Side-chain swaps in a minibinder against a Kaistia DUF982 protein

The target is a DUF982 domain-containing protein from Kaistia.

Target sequence: MLDNMGDEFKPVHVWITAGTTQVVGDVVRAAEILLKHWPAEFANTDLHNAARLACLEAWQDDGEISAARDSFHAAAQEAGILAPDEVRPTRGTDPRRRRAPRRG

Starting binder: SREELERIKERVERLKNSGKSDVAEMKKELKEIIKDLSSYKKKASETSSFESKRFEKLMKEAENFLKTDKGSLEALLIFSLLLNEIEKALEAEQ

Predicted complex (target, then binder):
């Protein structure tokens, strides 16, 4: 059966080509982009390699899936391909900034 | 030695460029590459010519891949990372 939080993580949006974004929501998709669609100017940098290794480790259950996401995000930021939606990580954001918990 | 590492590099490049649909063949070749790299690292540890926690992690992940039924995308990750580590070691050797 499907595992709930296996290789999936909170999406990271990236520009692969001008005017086209990709939604990267799992380790497999992140790895594919890192291997097949990465800007040549930023290939094999320390961050690019760290992202590929973190994806491999998460894939092998030897690393955290969130670490793969964060490493991919950092590499994408270095490469200048981050789309605006993922510059505000919702995981670390406090959505409870609604003054007081008066919601019933 | 440098020559040994360059030969290993050529093997990995060849495998990366050809391997995709035949995972069993890729695993057979990768197993021999792991053995050669392990032997190289064992010799190099006596001279401290190469030290990398990333290399050790990568070797572990490559050995784990041999035990799984994972597909060719994971193998390409491993080959790409191995090439990067070999390139670093070649630069350090001079």
């Amino acid at each position: 059966m499907l595992d709930n939080m296996g290789d999936e993580f909170k999406p990271v949006h990236v520009w692969i080509t001008a005017g086209t974004t990709q939604v990267v929501g799992d380790v497999v998709r992140a790895a594919e982009i890192l291997l097949k669609h990465w800007p040549a100017e930023f290939a094999n940098t320390d961050l690019h390699n760290a992202a590929r290794l973190a994806c491999l480790e998460a894939w092998q259950d030897d690393g955290e899936i969130s670490a793969a996401r964060d490493s991919f995000h950092a590499a994408a930021q270095e490469a200048g391909i981050l789309a605006p939606d993922e510059v505000r990580p919702t995981r670390g954001t406090d959505p409870r900034r609604r003054r007081a918990p008066r919601r019933g | 030695s440098r020559e040994e590492l360059e030969r290993i590099k050529e093997r990995v490049e060849r495998l990366k460029n050809s391997g995709k649909s035949d995972v069993a063949e890729m695993k057979k070749e990768l197993k021999e590459i792991i053995k050669d790299l392990s032997s190289y690292k064992k010799k190099a540890s006596e001279t401290s010519s190469f030290e990398s926690k990333r290399f050790e992690k990568l070797m572990k992940e490559a050995e784990n891949f041999l035990k799984t039924d994972k597909g060719s995308l994971e193998a390409l990750l491993i080959f790409s990372l191995l090439l990067n580590e070999i390139e670093k070691a070649l630069e350090a050797e001079q």

All structures and outcomes here are computed predictions, not measurements.

Problem 1. The starting binder is our first reference, the design to beat. What would you expect N to L at position 84, in its fourth helix, to do to binding?

Solution. Probably weaken it. The binder's N84 hydrogen-bonds to target N49. Leucine rests against target N44 and N49 but cannot make that bond, which suggests this spot prefers a polar group. The reference stays.

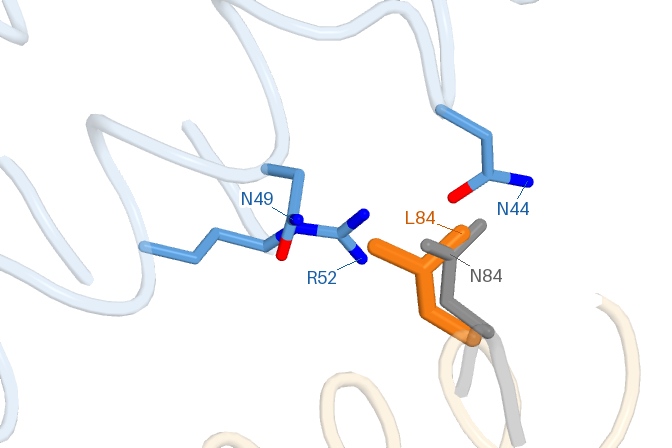
N to L at position 84 beside target N44, N49 and R52, with old side chains gray, new ones orange and target residues blue. These views use one predicted model apiece and draw its polar contacts as dashes; a bond that most other predictions lack is treated as absent in the text.

Problem 2. Is F to I at position 65, in helix 3, expected to increase affinity?

Solution. No; little change is expected. The binder's F65 only grazes target Q60, and isoleucine makes no lasting contact, so little seems at stake in this design. The swap is not kept.

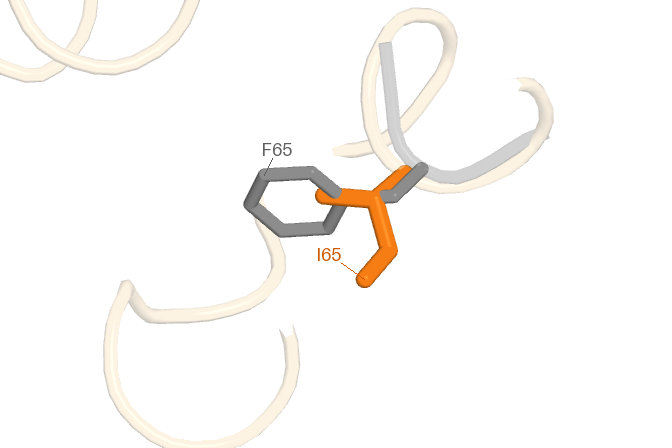
F to I at position 65, with the old binder laid onto the new pose and no target residue near enough to draw.

Problem 3. Is the interaction likely to be reinforced by L to E at position 73 with L to M at position 81, both in helix 4?

Solution. No, likely badly undermined. The binder's L73 lies against target E32, L35 and W59, and its L81 against N49, R52 and L53. The variant has no reliable predicted pose. A glutamate among greasy side chains and near another acid is a plausible cause, but this step cannot separate the swaps.

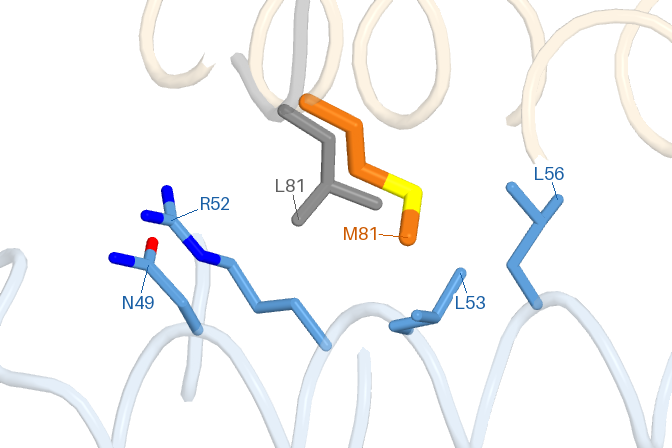
L to M at position 81 near target N49, R52, L53 and L56, with the variant laid onto the earlier pose.

Problem 4. After L to Q at position 58 and E to R at position 61, both in helix 3, how well does the binder bind?

Solution. Probably less well than before. Position 58 hardly reaches the target either way. The binder's E61 sits near two target acids, E57 and D62; arginine forms a salt bridge with E57, but binder N64 loses its hydrogen bond to D62. Either swap could be responsible, and neither is kept.

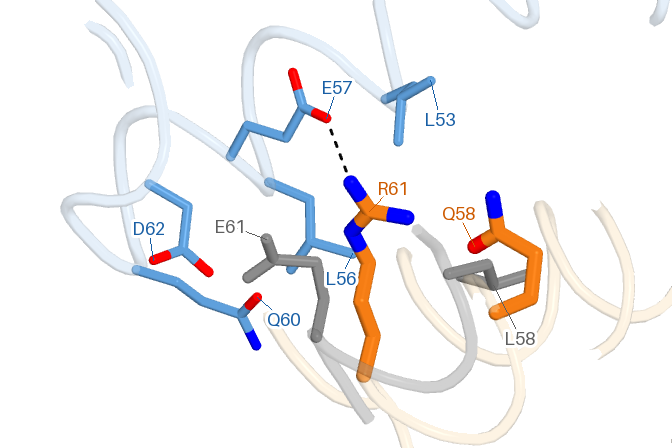
E to R at position 61 and L to Q at position 58, with target L53, L56, E57, Q60 and D62.

Problem 5. Does E to V at position 61 raise, lower or preserve predicted binding?

Solution. It raises it. Valine keeps the contacts with target L56 and Q60, gains a backbone hydrogen bond to Q60, and brings no negative charge near E57 and D62. A compact, nonpolar side chain appears to suit this spot. This design becomes the reference.

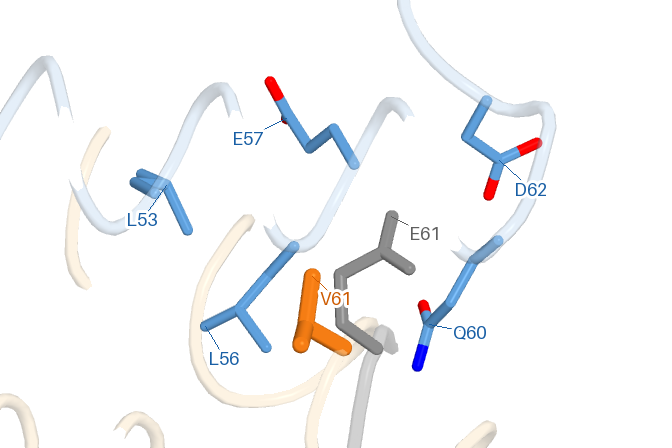
E to V at position 61, with target L53, L56, E57, Q60 and D62.

Problem 6. What, if anything, would you expect F to L at position 65 to do to binding?

Solution. Probably weaken it greatly. Leucine loses the faint touch on target Q60, and binder V61 and N64 lose their hydrogen bonds to that residue. F65 may support its neighbours, but isoleucine was tolerated before V61 arrived, so the size of the drop is not well explained.

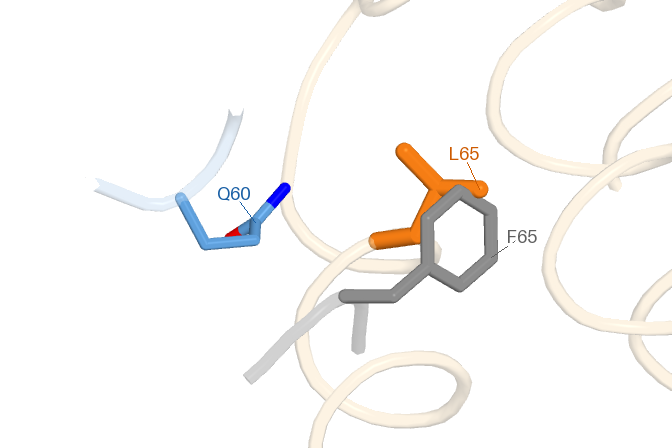
F to L at position 65, with target Q60.

Problem 7. Are L to R at position 77 and L to I at position 81, in helix 4, expected to increase affinity?

Solution. No; a large decrease is expected. The binder's L77 nestles among target A31, L35, R52, L56 and W59. In the variant the binder shifts: R77 pairs with target E32, and I81 sits over A31, E32 and L35. This largely nonpolar pocket probably rejects a charge, though both swaps may contribute.

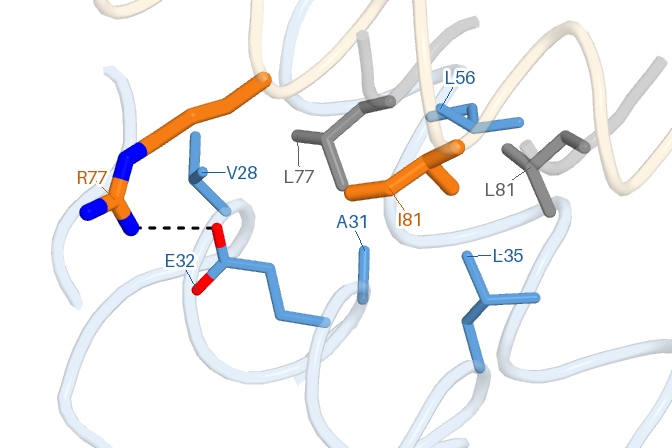
L to R at position 77 and L to I at position 81 near target V28, A31, E32, L35 and L56, with the old binder laid onto the new pose.

Problem 8. Is the interaction likely to be reinforced by L to F at position 77 with K to Y at position 88, further along helix 4?

Solution. No, likely severely undermined, with no trustworthy pose emerging. Tyrosine cannot replace the salt bridge from binder K88 to target D46, and phenylalanine may be too bulky for the leucine's pocket. Their shares of the loss are unknown.

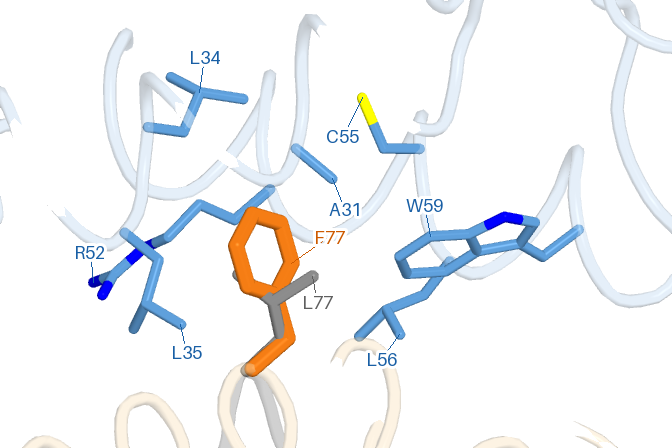
L to F at position 77, with target A31, L34, L35, R52, C55, L56 and W59.

Problem 9. After K to R at position 60, in helix 3, how well does the binder bind?

Solution. Probably about as well as before. Arginine keeps the lysine's salt bridge to target D62 and adds one to E57, while binder N64 loses its bond to D62. The changes may cancel, and the reference stays.

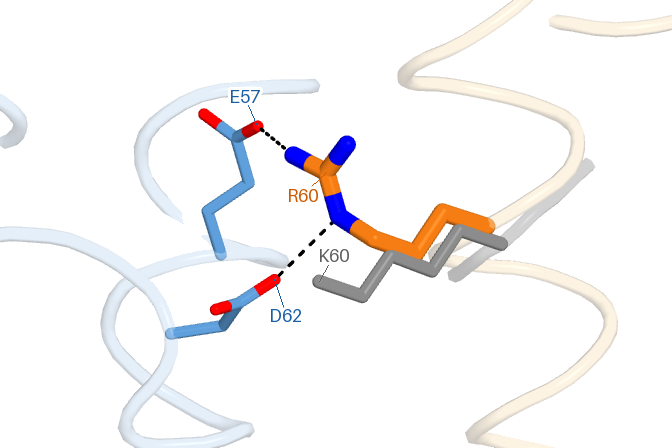
K to R at position 60, with target E57 and D62.

Problem 10. Do I to F at position 78 and L to M at position 81, in helix 4, raise, lower or preserve predicted binding?

Solution. They lower it sharply. Position 78 still touches target L56, and position 81 still touches N49, R52 and L53. Only the bond from binder N64 to target D62 goes, so the contacts do not account for a drop this large.

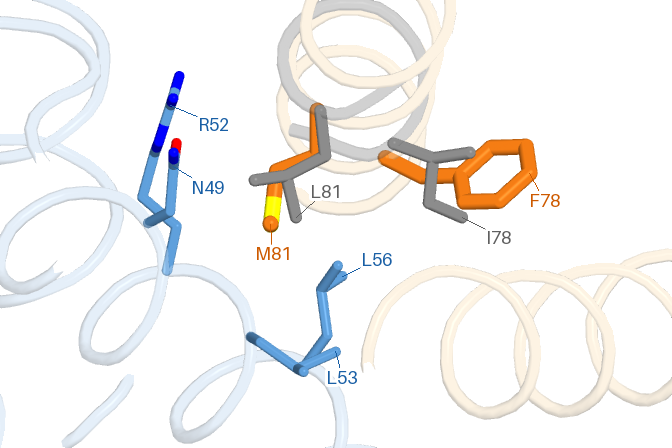
I to F at position 78 and L to M at position 81, with target N49, R52, L53 and L56.

Problem 11. What would you expect from L to V at position 58 together with N to S at position 84?

Solution. Probably no real change in binding. Valine, like leucine, just brushes target L53. Serine keeps the hydrogen bond to target N49 and adds one to N44, consistent with the polar preference inferred in step 1. Neither swap is carried forward.

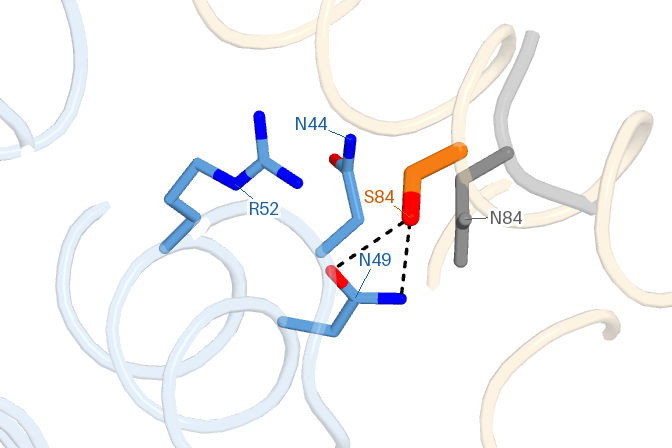
N to S at position 84, with target N44, N49 and R52.

Problem 12. Are K to R at position 57, in helix 3, and E to M at position 74, in helix 4, expected to increase affinity?

Solution. Yes, an increase is expected. The binder's R57 stays against target L53 and adds a salt bridge to target E57. Methionine gives up the glutamate's hydrogen bond to target Q60 but offers L56 and W59 a nonpolar partner. Either could supply the gain, and both enter the reference.

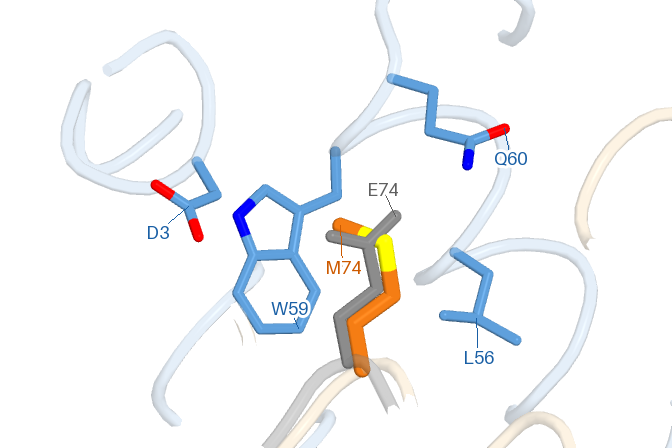
E to M at position 74, with target D3, L56, W59 and Q60.

Problem 13. Is the interaction likely to be reinforced by L to M at position 77?

Solution. No, likely undermined. Methionine meets the same target residues, A31, L35, R52 and L56, while binder R54 loses target A50 and binder N64 its bond to D62. Branched leucine may fill the pocket better than a flexible chain does, and it stays.

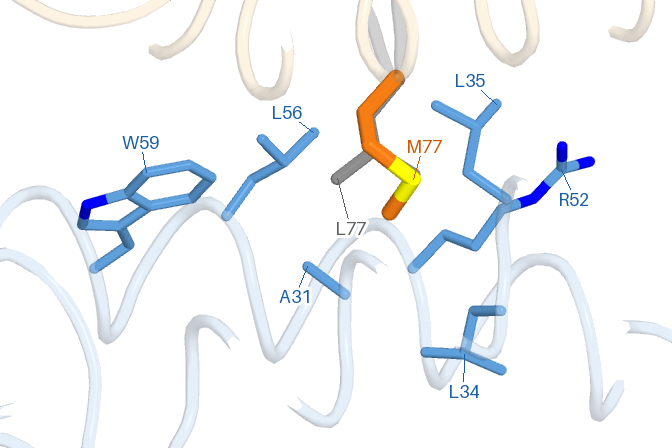
L to M at position 77, with target A31, L34, L35, R52, L56 and W59.

Problem 14. After R to F at position 54, in helix 3, and L to A at position 81, how well does the binder bind?

Solution. Probably better than before. Phenylalanine trades the arginine's hydrogen bond to the target D46 backbone for a broader contact across N49, A50 and L53. Alanine leaves target L53, still touches R52, and bonds to N49 through its backbone. The ring may use room that the leucine vacates, though neither swap is tested alone. The pair joins the reference.

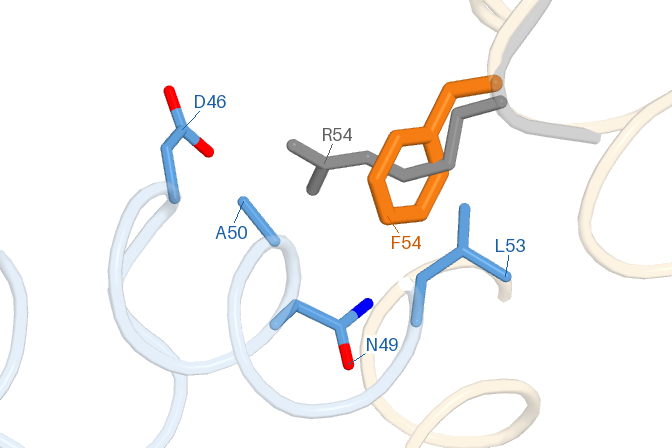
R to F at position 54, with target D46, N49, A50 and L53.

Problem 15. Does F to Y at position 54 raise, lower or preserve predicted binding?

Solution. It lowers it. Tyrosine keeps the ring's contacts and hydrogen-bonds to target D46, but binder A81 and N84 lose their backbone-mediated bonds to target N49 and N44. The hydroxyl seems to disturb more than it adds, so phenylalanine stays.

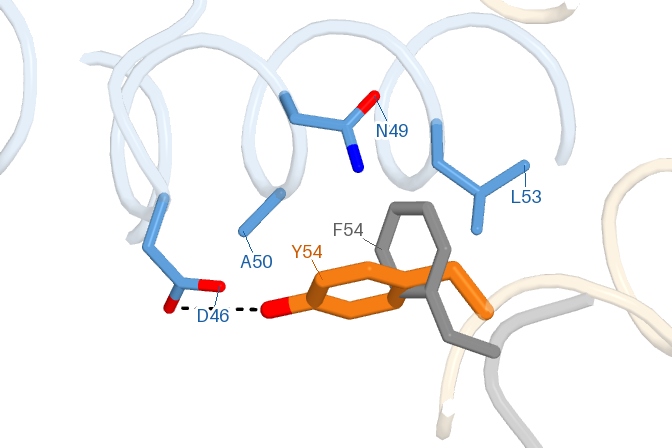
F to Y at position 54, with target D46, N49, A50 and L53.

Problem 16. What would you expect L to F at position 77 and A to N at position 81 to do to binding?

Solution. Probably weaken it a great deal. The binder slides, and its F77 leaves target R52 and L56 to lie against A31, E32, L35 and W59. Its N81 bonds to target R52, and the backbone bond to N49 is gone. Crowding is a reasonable guess, since both side chains grow.

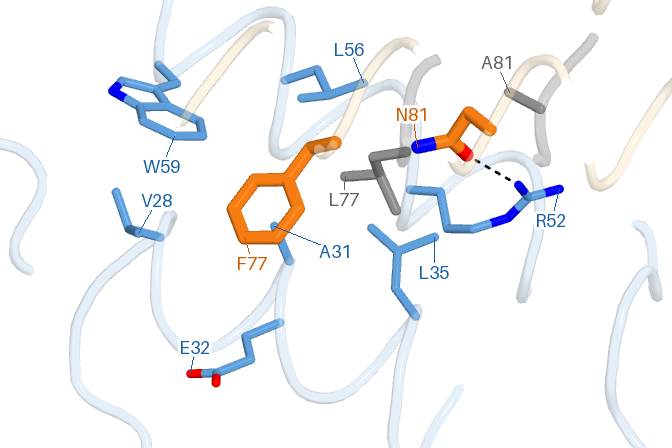
L to F at position 77 and A to N at position 81, with target V28, A31, E32, L35, R52, L56 and W59.

Problem 17. Is V to Y at position 61 expected to increase affinity?

Solution. No; a large decrease is expected. Tyrosine gains a hydrogen bond to target D62 but loses L53. Binder F54 also parts from target N49 and A50, and binder R57 from L53, as if the large ring pries helix 3 away. Valine stays.

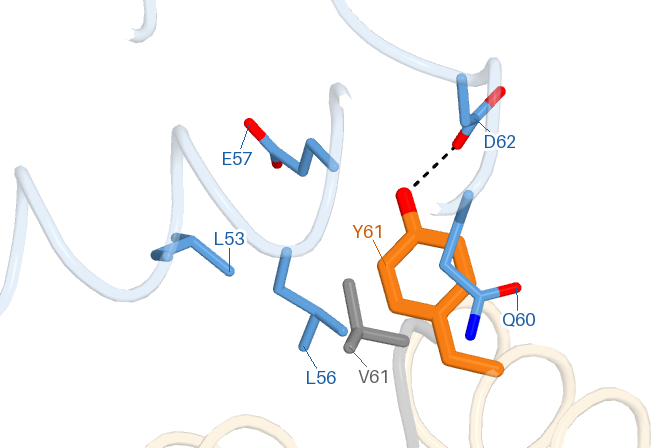
V to Y at position 61, with target L53, L56, E57, Q60 and D62.

The best design is the reference from step 14, carrying F54, R57, V61, M74 and A81. It has a confidently modelled interface and is predicted to bind far better than the starting binder.

Final binder: SREELERIKERVERLKNSGKSDVAEMKKELKEIIKDLSSYKKKASETSSFESKFFERLMKVAENFLKTDKGSLMALLIFSALLNEIEKALEAEQ

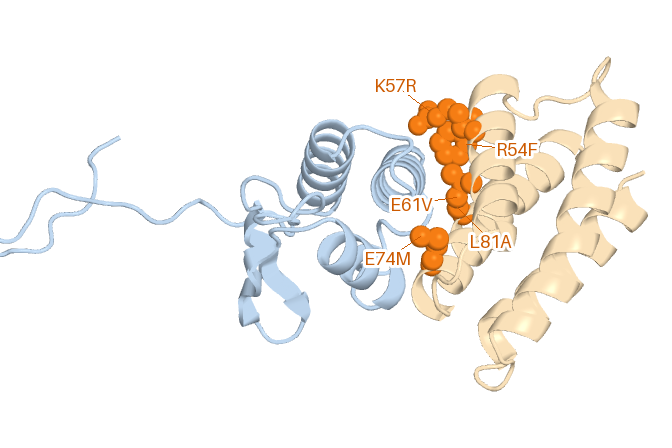
The final complex, with the target pale blue, the binder pale orange and the side chains that differ from the start as orange spheres.

The predictions favor a close-fitting nonpolar core on binder helices 3 and 4. They favor leucine at 77 among target A31, L35, R52 and L56, with binder L73, M74 and I78 covering W59 and L56. Along target L53, they favor a plain aromatic ring at 54 paired with alanine at 81, and compact valine at 61.

At the edges, the favored design has a small polar side chain at 84 for target N44 and N49, and asparagine at 64 for Q60 and D62. Positive charges at 57, 60 and 88 can pair with the target's acids.

The predictions argue against an acid or a large ring at 61, tyrosine at 54, and leucine at 65 or 84. They also disfavor charge or extra bulk in the core, though that evidence comes from paired swaps. A new hydrogen bond or salt bridge does not ensure a predicted gain, especially when neighbouring contacts are lost.